A leucine on a helix, with an aspartate right beside it and other acidic side chains nearby, gives this site its character: a greasy spot in charged surroundings. It belongs to an integration host factor-like helix-two turn-helix domain-containing protein from Zhihengliuella, and the binder is a nanobody. All structures and binding effects described here are inferred by computation, and none has been observed experimentally.

Target sequence: MVLKSLSDEDRAQARAKALRSRTRRAEIKESFRTGNISIGEVLDLAATDEAVGRLRVADLLEAVPGVGHVRAAALMERLGISANRRVRGLGRKQQAALKDHFS

Starting nanobody: DVQLQASGGGSVQAGGSLRLSCVASQNLSKFKVLGWYRQVPGSQRERVALIVFSITAYAGSVEGRFTISRDNAKNSIYLQMNNLKPEDSAVYYCRAKNGGSYWGQGTQVTVSS

Numbering runs sequentially along each chain, with no antibody scheme. The leucine is the target's Leu45, which shares the site with Ile28, Ile37 and the acidic Glu27, Glu41, Asp44 and Asp49. The nanobody lays its CDR2 against the helices, reaches a loop at the target's Asn36 with CDR1 and CDR3, and pairs framework Arg47 with the target's Asp44. Every swap is in the nanobody, and each design is built on the best design so far and compared with it.

The first design is A57T, in CDR2, where the alanine rests on the target's Leu45. Predicted affinity falls, and the swap is dropped. No reliable pose emerges, so the contacts cannot say why threonine fares poorly in this background.

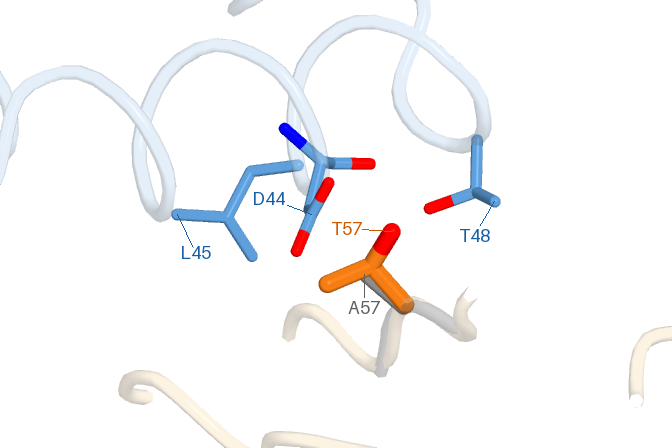
A57T laid onto the earlier pose near the target's Asp44, Leu45 and Thr48, with the old side chain gray, the new one orange and target residues blue. In every panel, a dashed line is a polar contact in that particular model; only those that persist from model to model count as bonds in the text.

F53Y adds a hydroxyl to a CDR2 ring that lies against the target's Glu27. Computed binding goes up, making this the best design so far. Tyrosine keeps that contact, while the binder's Val33 now meets the target's Asn36 and Ile37, and Arg47 gains a salt bridge to the target's Glu41. A ring with a polar edge plausibly suits an acidic neighbor better than a plain hydrocarbon does.

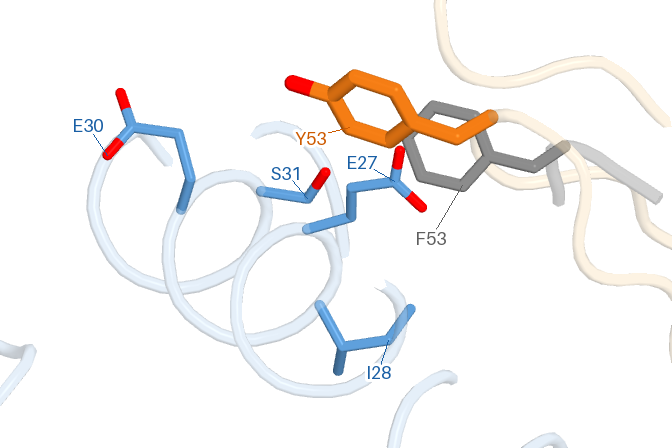
F53Y beside the target's Glu27, Ile28, Glu30 and Ser31.

Y53H/R95Y replaces both the ring on the target's Glu27 and a CDR3 arginine that forms a salt bridge with the target's Glu41. The pair is predicted to impair binding and is set aside. Histidine still lies on Glu27, but the new tyrosine only grazes Glu41, and the binder's Leu50 loses touch with the target's Leu45. The missing charge pair is a reasonable suspect, though this design cannot separate the swaps.

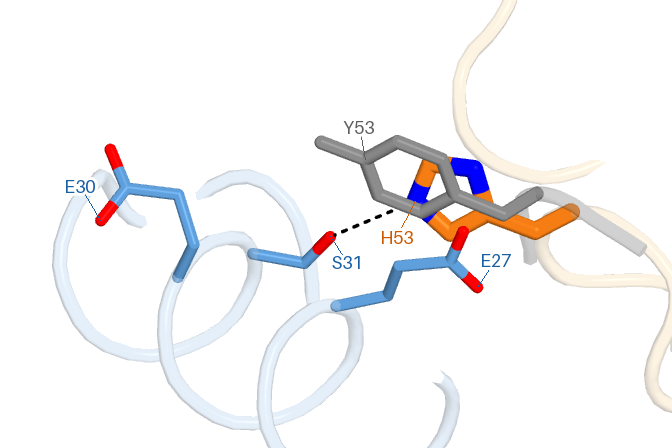
Y53H with the target's Glu27, Glu30 and Ser31.

N98D puts a negative charge on a CDR3 residue that just brushes the target's Asn36. The swap is predicted to be tolerated, with no clear gain, and is not adopted. Aspartate is as marginal a contact as asparagine, which probably explains the indifference.

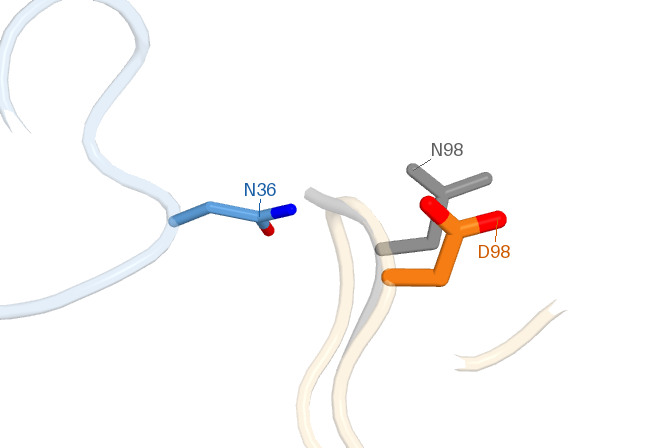
N98D near the target's Asn36.

Next comes I55T, at a CDR2 isoleucine nestled among the target's Arg24, Ile28, Leu45, Asp49 and Val52. Predicted affinity decreases, and isoleucine stays. The variant has no dependable pose, but a shorter, more polar side chain would likely cover this partly hydrophobic patch less well.

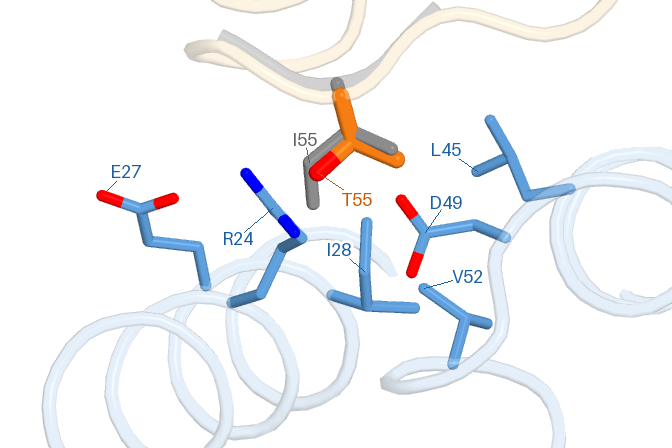
I55T among the target's Arg24, Glu27, Ile28, Leu45, Asp49 and Val52.

S54T/N98D changes two peripheral residues, a CDR2 serine that skims the target's Glu27 and the asparagine near the target's Asn36. Predicted affinity rises, and both swaps are carried forward. Thr54 lightly touches the target's Arg24, and Asp98 remains marginal. The binder's Lys97 exchanges a hydrogen bond to the target's Gly35 backbone for a salt bridge with Glu41. Since N98D alone made little difference, the threonine probably matters, by itself or together with the aspartate.

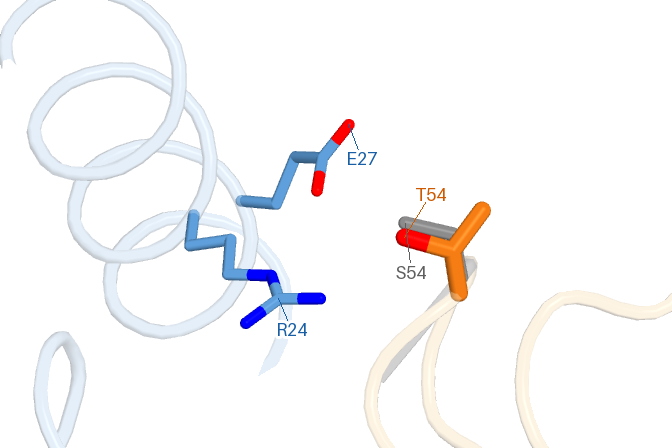
S54T between the target's Arg24 and Glu27.

K32N/A57T/S101A alters a CDR1 lysine at the fringe of the target's Asn36, the alanine now resting on the target's Asp44 and Leu45, and a CDR3 serine with no lasting contact. The combination is predicted to be advantageous and becomes the best design so far. Asn32 and Ala101 make no stable contact, whereas Thr57 keeps the packing and hydrogen-bonds to the target's Thr48 and Asp44 backbone. Elsewhere, Thr54 bonds to the target's Arg24, Lys97 trades its bond to the Asn36 backbone for one to Gly35, and Leu50 and Ile55 lose some packing.

Threonine's hydroxyl and methyl seem suited to this half-polar spot. Yet A57T alone lowered predicted affinity earlier, so its value apparently depends on the surrounding sequence, and no single swap can take the credit.

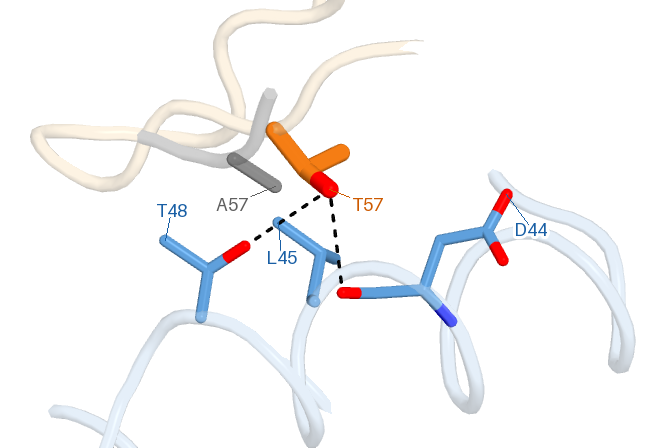
A57T against the target's Asp44, Leu45 and Thr48.

In V52A/G99P, the CDR2 valine sits on the target's Ile28, Ile37 and Leu45, and the CDR3 glycine makes a backbone hydrogen bond to the target's Asn36. Computed binding goes down sharply, and neither swap is kept. No convincing pose is found. Alanine could leave a hydrophobic gap, while proline restricts the backbone and lacks an amide hydrogen, so either might be responsible.

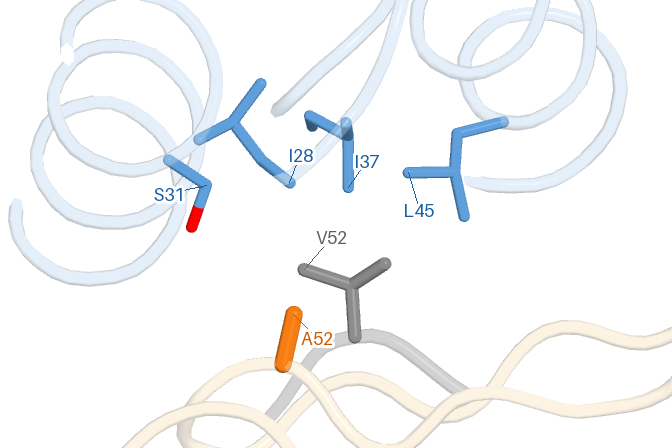
V52A facing the target's Ile28, Ser31, Ile37 and Leu45.

F31I changes a CDR1 phenylalanine that has no steady contact with the target. Predicted affinity increases greatly, and this is now the best design so far. Isoleucine makes no steady contact either, and Thr54 even loses its hydrogen bond to the target's Arg24. The contacts do not explain the gain; an effect on the shape of the nanobody's loops is one possibility.

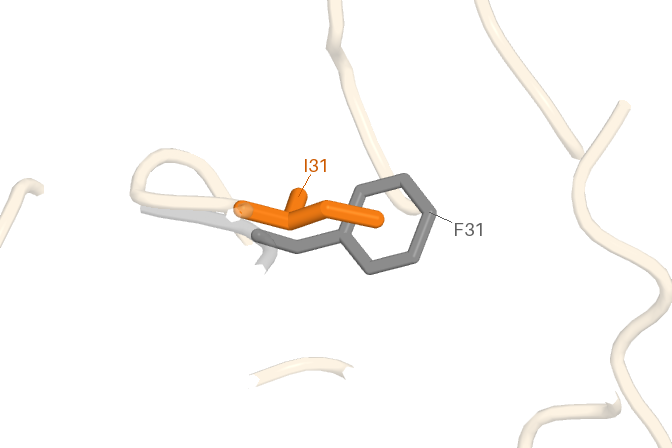
F31I, with no target residue close enough to be drawn.

V52M lengthens the binder's side chain that lies on the target's Ile28, Ile37 and Leu45. It is predicted to be severely damaging, so valine remains. Without a trustworthy pose the reason is a guess, but a long, flexible methionine may not fit where a compact, branched valine does. Together with the alanine-containing design, this suggests a narrow size preference.

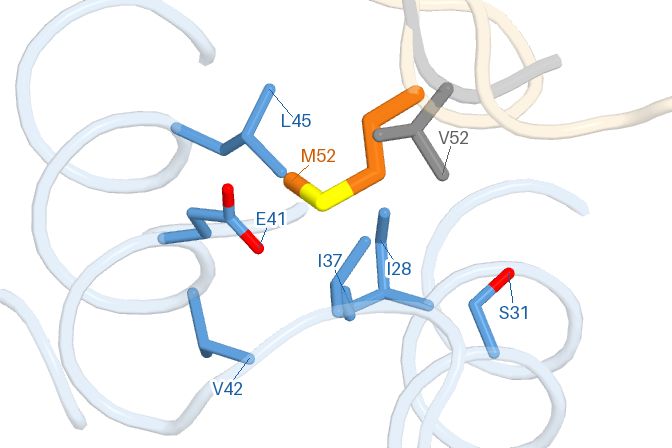
V52M laid onto the earlier pose among the target's Ile28, Ile37, Glu41 and Leu45.

V33P/L50E/Y53L replaces the binder residues that touch the target's Ile37, Glu41 and Glu27, respectively. Predicted affinity falls steeply, and the design is discarded. It yields no reliable pose. Proline may distort CDR1, glutamate would face a like charge, and leucine gives up the polar ring, but their shares cannot be told apart.

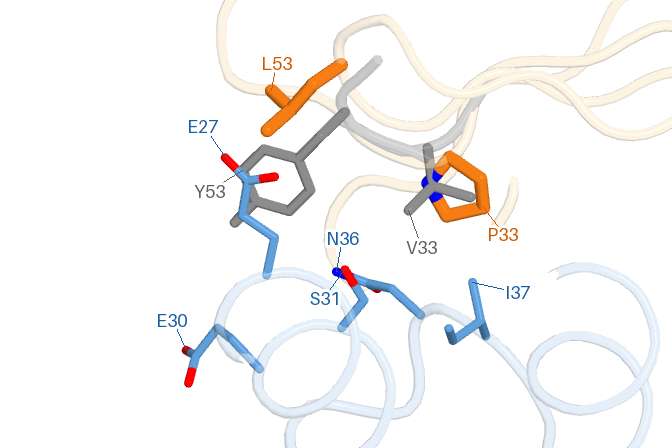
Y53L and V33P laid onto the earlier pose near the target's Glu27, Asn36 and Ile37.

Y53F/I55S/T57S trims three CDR2 residues: the tyrosine on the target's Glu27, the isoleucine on Arg24, Ile28, Leu45 and Asp49, and the threonine on Asp44 and Leu45. Computed binding goes down, and all three are left behind. Phe53 and Ser57 keep their packing, though Ser57 lacks the bond to the Asp44 backbone. Ser55 offers only a hydrogen bond to the target's Asp49, probably a poor exchange for broad nonpolar contact, although the other swaps may contribute.

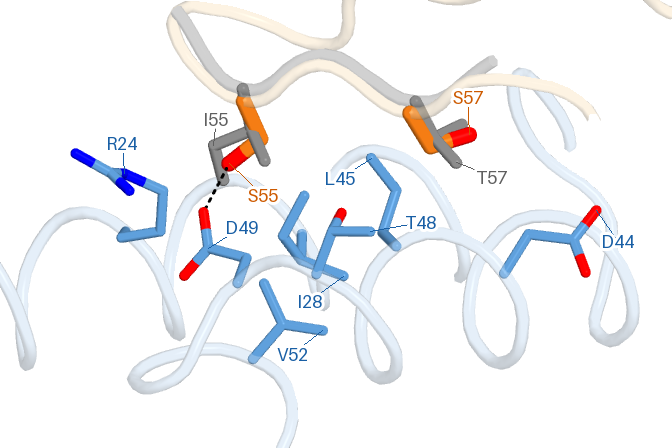
I55S and T57S beside the target's Arg24, Ile28, Asp44, Leu45, Thr48 and Asp49.

Y53F by itself removes just the hydroxyl from the ring on the target's Glu27. This is predicted to impair binding, and tyrosine is retained. Phenylalanine still touches Glu27, and the binder's Thr54 and Arg95 even regain polar links to the target's Arg24 and Glu41. The contacts thus do not account for the loss, but it agrees with the earlier gain from F53Y and points to the hydroxyl.

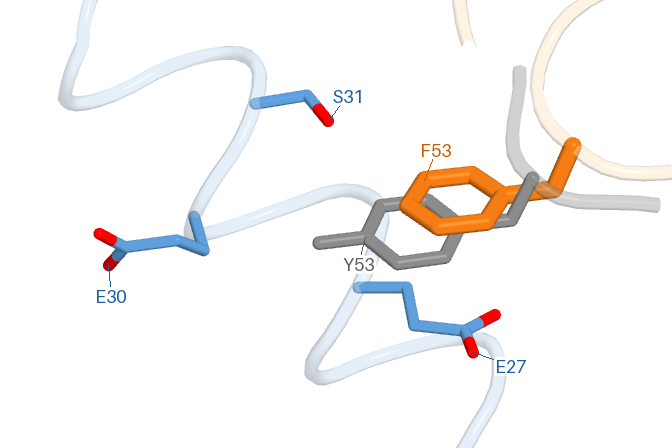
Y53F next to the target's Glu27, Glu30 and Ser31.

V33E/Y53S/I55T puts polar side chains in place of the valine on the target's Ile37, the tyrosine on Glu27 and the isoleucine over Ile28 and Leu45. Predicted affinity decreases markedly, and the best design so far stands. No credible pose results. The combined loss of nonpolar surface is a likely cause, and I55T was already unfavorable alone.

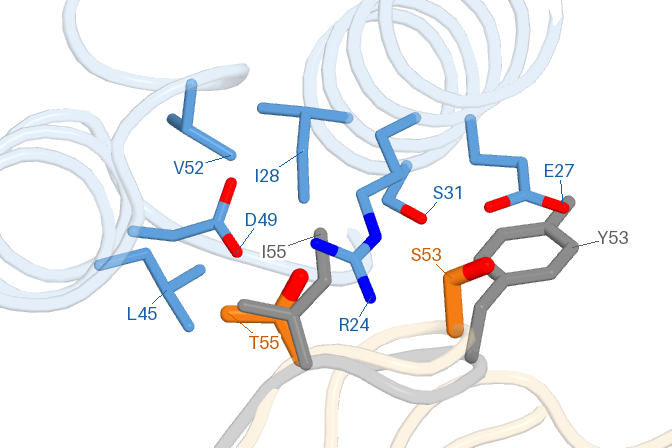
I55T and Y53S laid onto the earlier pose near the target's Arg24, Glu27, Ile28 and Leu45.

L50V/Y53W/K97E shortens the leucine on the target's Glu41, enlarges the ring on Glu27, and reverses the charge of the lysine that contacts the target's Gly35 backbone and Asn36. The set is predicted to be very damaging and is not kept. With no settled pose, one can only suggest that glutamate suits an acidic site badly or that the size changes spoil the fit.

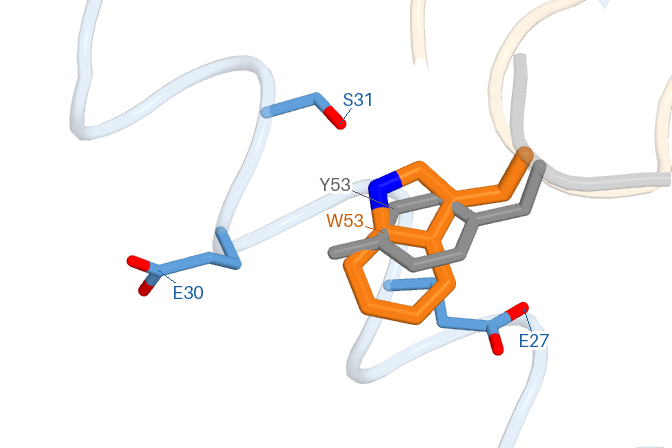
Y53W laid onto the earlier pose by the target's Glu27, Glu30 and Ser31.

Y53I exchanges the ring on the target's Glu27 for a branched aliphatic side chain. Computed binding drops a long way, so tyrosine stays. Isoleucine still reaches Glu27, and Thr54 bonds to the target's Arg24, but Thr57 no longer packs against the target's Asp44. Hydrophobic contact alone seems insufficient at position 53, where a flat shape and some polarity may both matter.

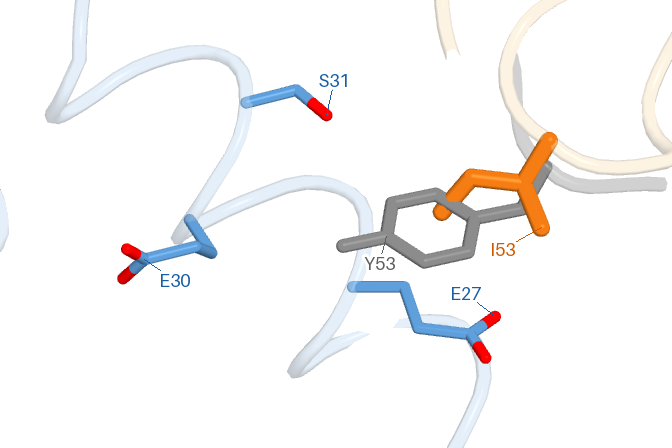
Y53I alongside the target's Glu27, Glu30 and Ser31.

I55F/T56Q/K97T changes the isoleucine over the target's Ile28 and Leu45, a threonine whose backbone bonds to the target's Thr48, and the lysine at the target's Gly35 and Asn36. Predicted affinity falls substantially, and the swaps are dropped. Phe55 lies on the target's Arg24, Glu27 and Ile28, away from Leu45 and Asp49. Gln56 has no lasting contact, and Thr97 keeps only Asn36. The binder's Val52 also leaves Leu45, and Arg47 gives up its salt bridge to Glu41 while reaching Leu45 and Thr48. The bulky ring may push CDR2 out of place, though no swap is isolated here.

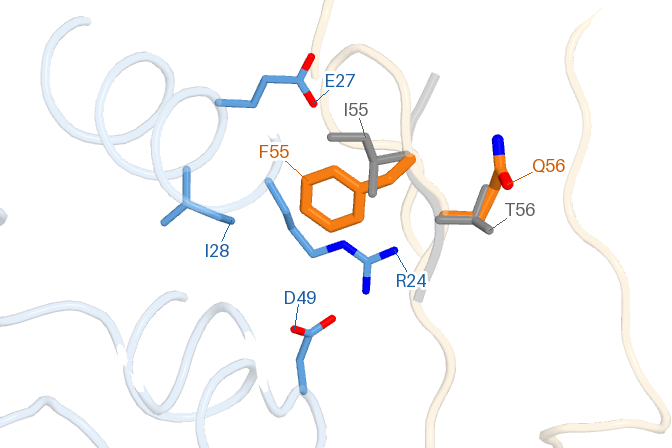
I55F and T56Q, with the old binder laid onto the new pose, near the target's Arg24, Glu27, Ile28 and Asp49.

Y53H, now alone, puts a smaller ring where tyrosine meets the target's Glu27. Predicted affinity holds about level, and the best design so far is unchanged. Histidine both packs against Glu27 and hydrogen-bonds to it, supporting the idea that a polar ring suits this spot. It also casts more suspicion on R95Y in the earlier pair, although the background has since changed.

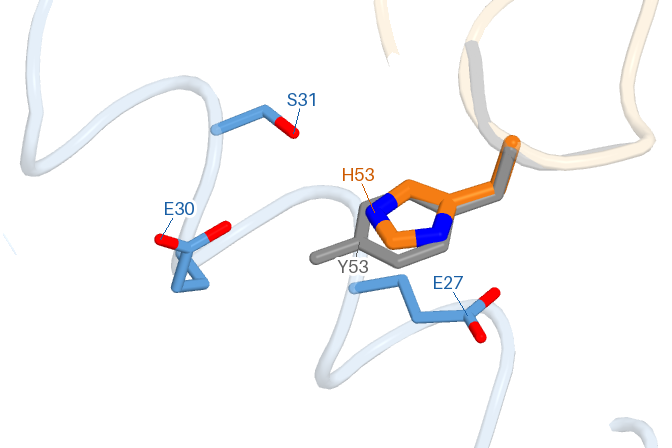
Y53H with the target's Glu27, Glu30 and Ser31 around it.

Y53P/K97D replaces the tyrosine on the target's Glu27 and the lysine at the target's Gly35 and Asn36. Computed binding goes down heavily, and neither swap is adopted. The nanobody takes a different pose, with Pro53 on the target's Asp44, Leu45 and Thr48, and Asp97 paired with the target's Arg24 but close to the like charge of Glu27. Losing the ring and the loop contacts together probably undoes the original arrangement.

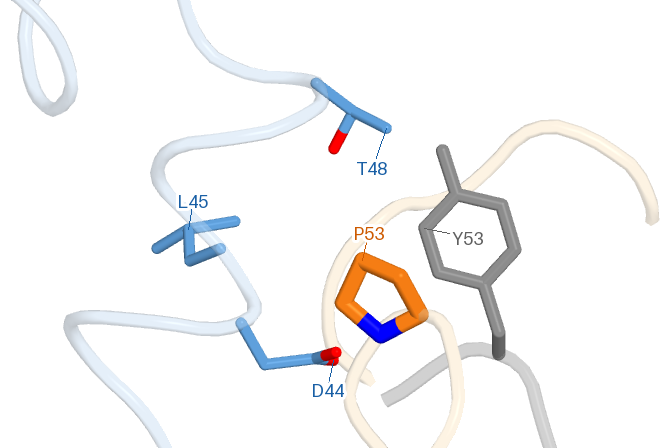
Y53P, with the old binder laid onto the new pose, by the target's Asp44, Leu45 and Thr48.

The best design overall is the one reached with F31I, carrying F31I/K32N/F53Y/S54T/A57T/N98D/S101A relative to the start. Its predicted affinity is far higher than that of the starting nanobody, and its interface is modelled with confidence.

Final sequence: DVQLQASGGGSVQAGGSLRLSCVASQNLSKINVLGWYRQVPGSQRERVALIVYTITTYAGSVEGRFTISRDNAKNSIYLQMNNLKPEDSAVYYCRAKDGGAYWGQGTQVTVSS

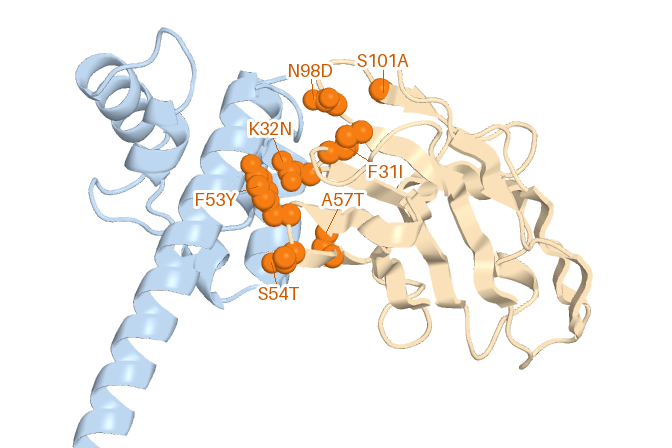
The whole final complex, with the target pale blue, the binder pale orange and the side chains that differ from the start as orange spheres.

For this target, the predictions favor a binder whose CDR2 covers Ile28, Ile37 and Leu45 with compact, branched hydrophobic side chains, namely valine at binder position 52 and isoleucine at 55. They favor a polar ring, tyrosine or histidine, at 53 against the target's Glu27. Thr56 and Thr57 supply hydrogen bonds to the target's Thr48 and Asp44 backbone, though threonine at 57 is favored only in combination with other swaps. Around this core, the preferred design keeps Arg47 paired with the target's Glu41 and Asp44, Leu50 on Glu41, Val33 on Ile37, and Lys97 and Gly99 bonded to the loop at Gly35 and Asn36. Isoleucine is strongly favored over phenylalanine at binder position 31, despite making no steady contact.

The predictions disfavor resizing the binder's Val52, making position 55 small and polar, and putting a purely nonpolar side chain at 53. Acidic residues at 33, 50 or 97 and prolines at 33, 53 or 99 also appear best avoided, with the caution that each was tried only alongside other swaps.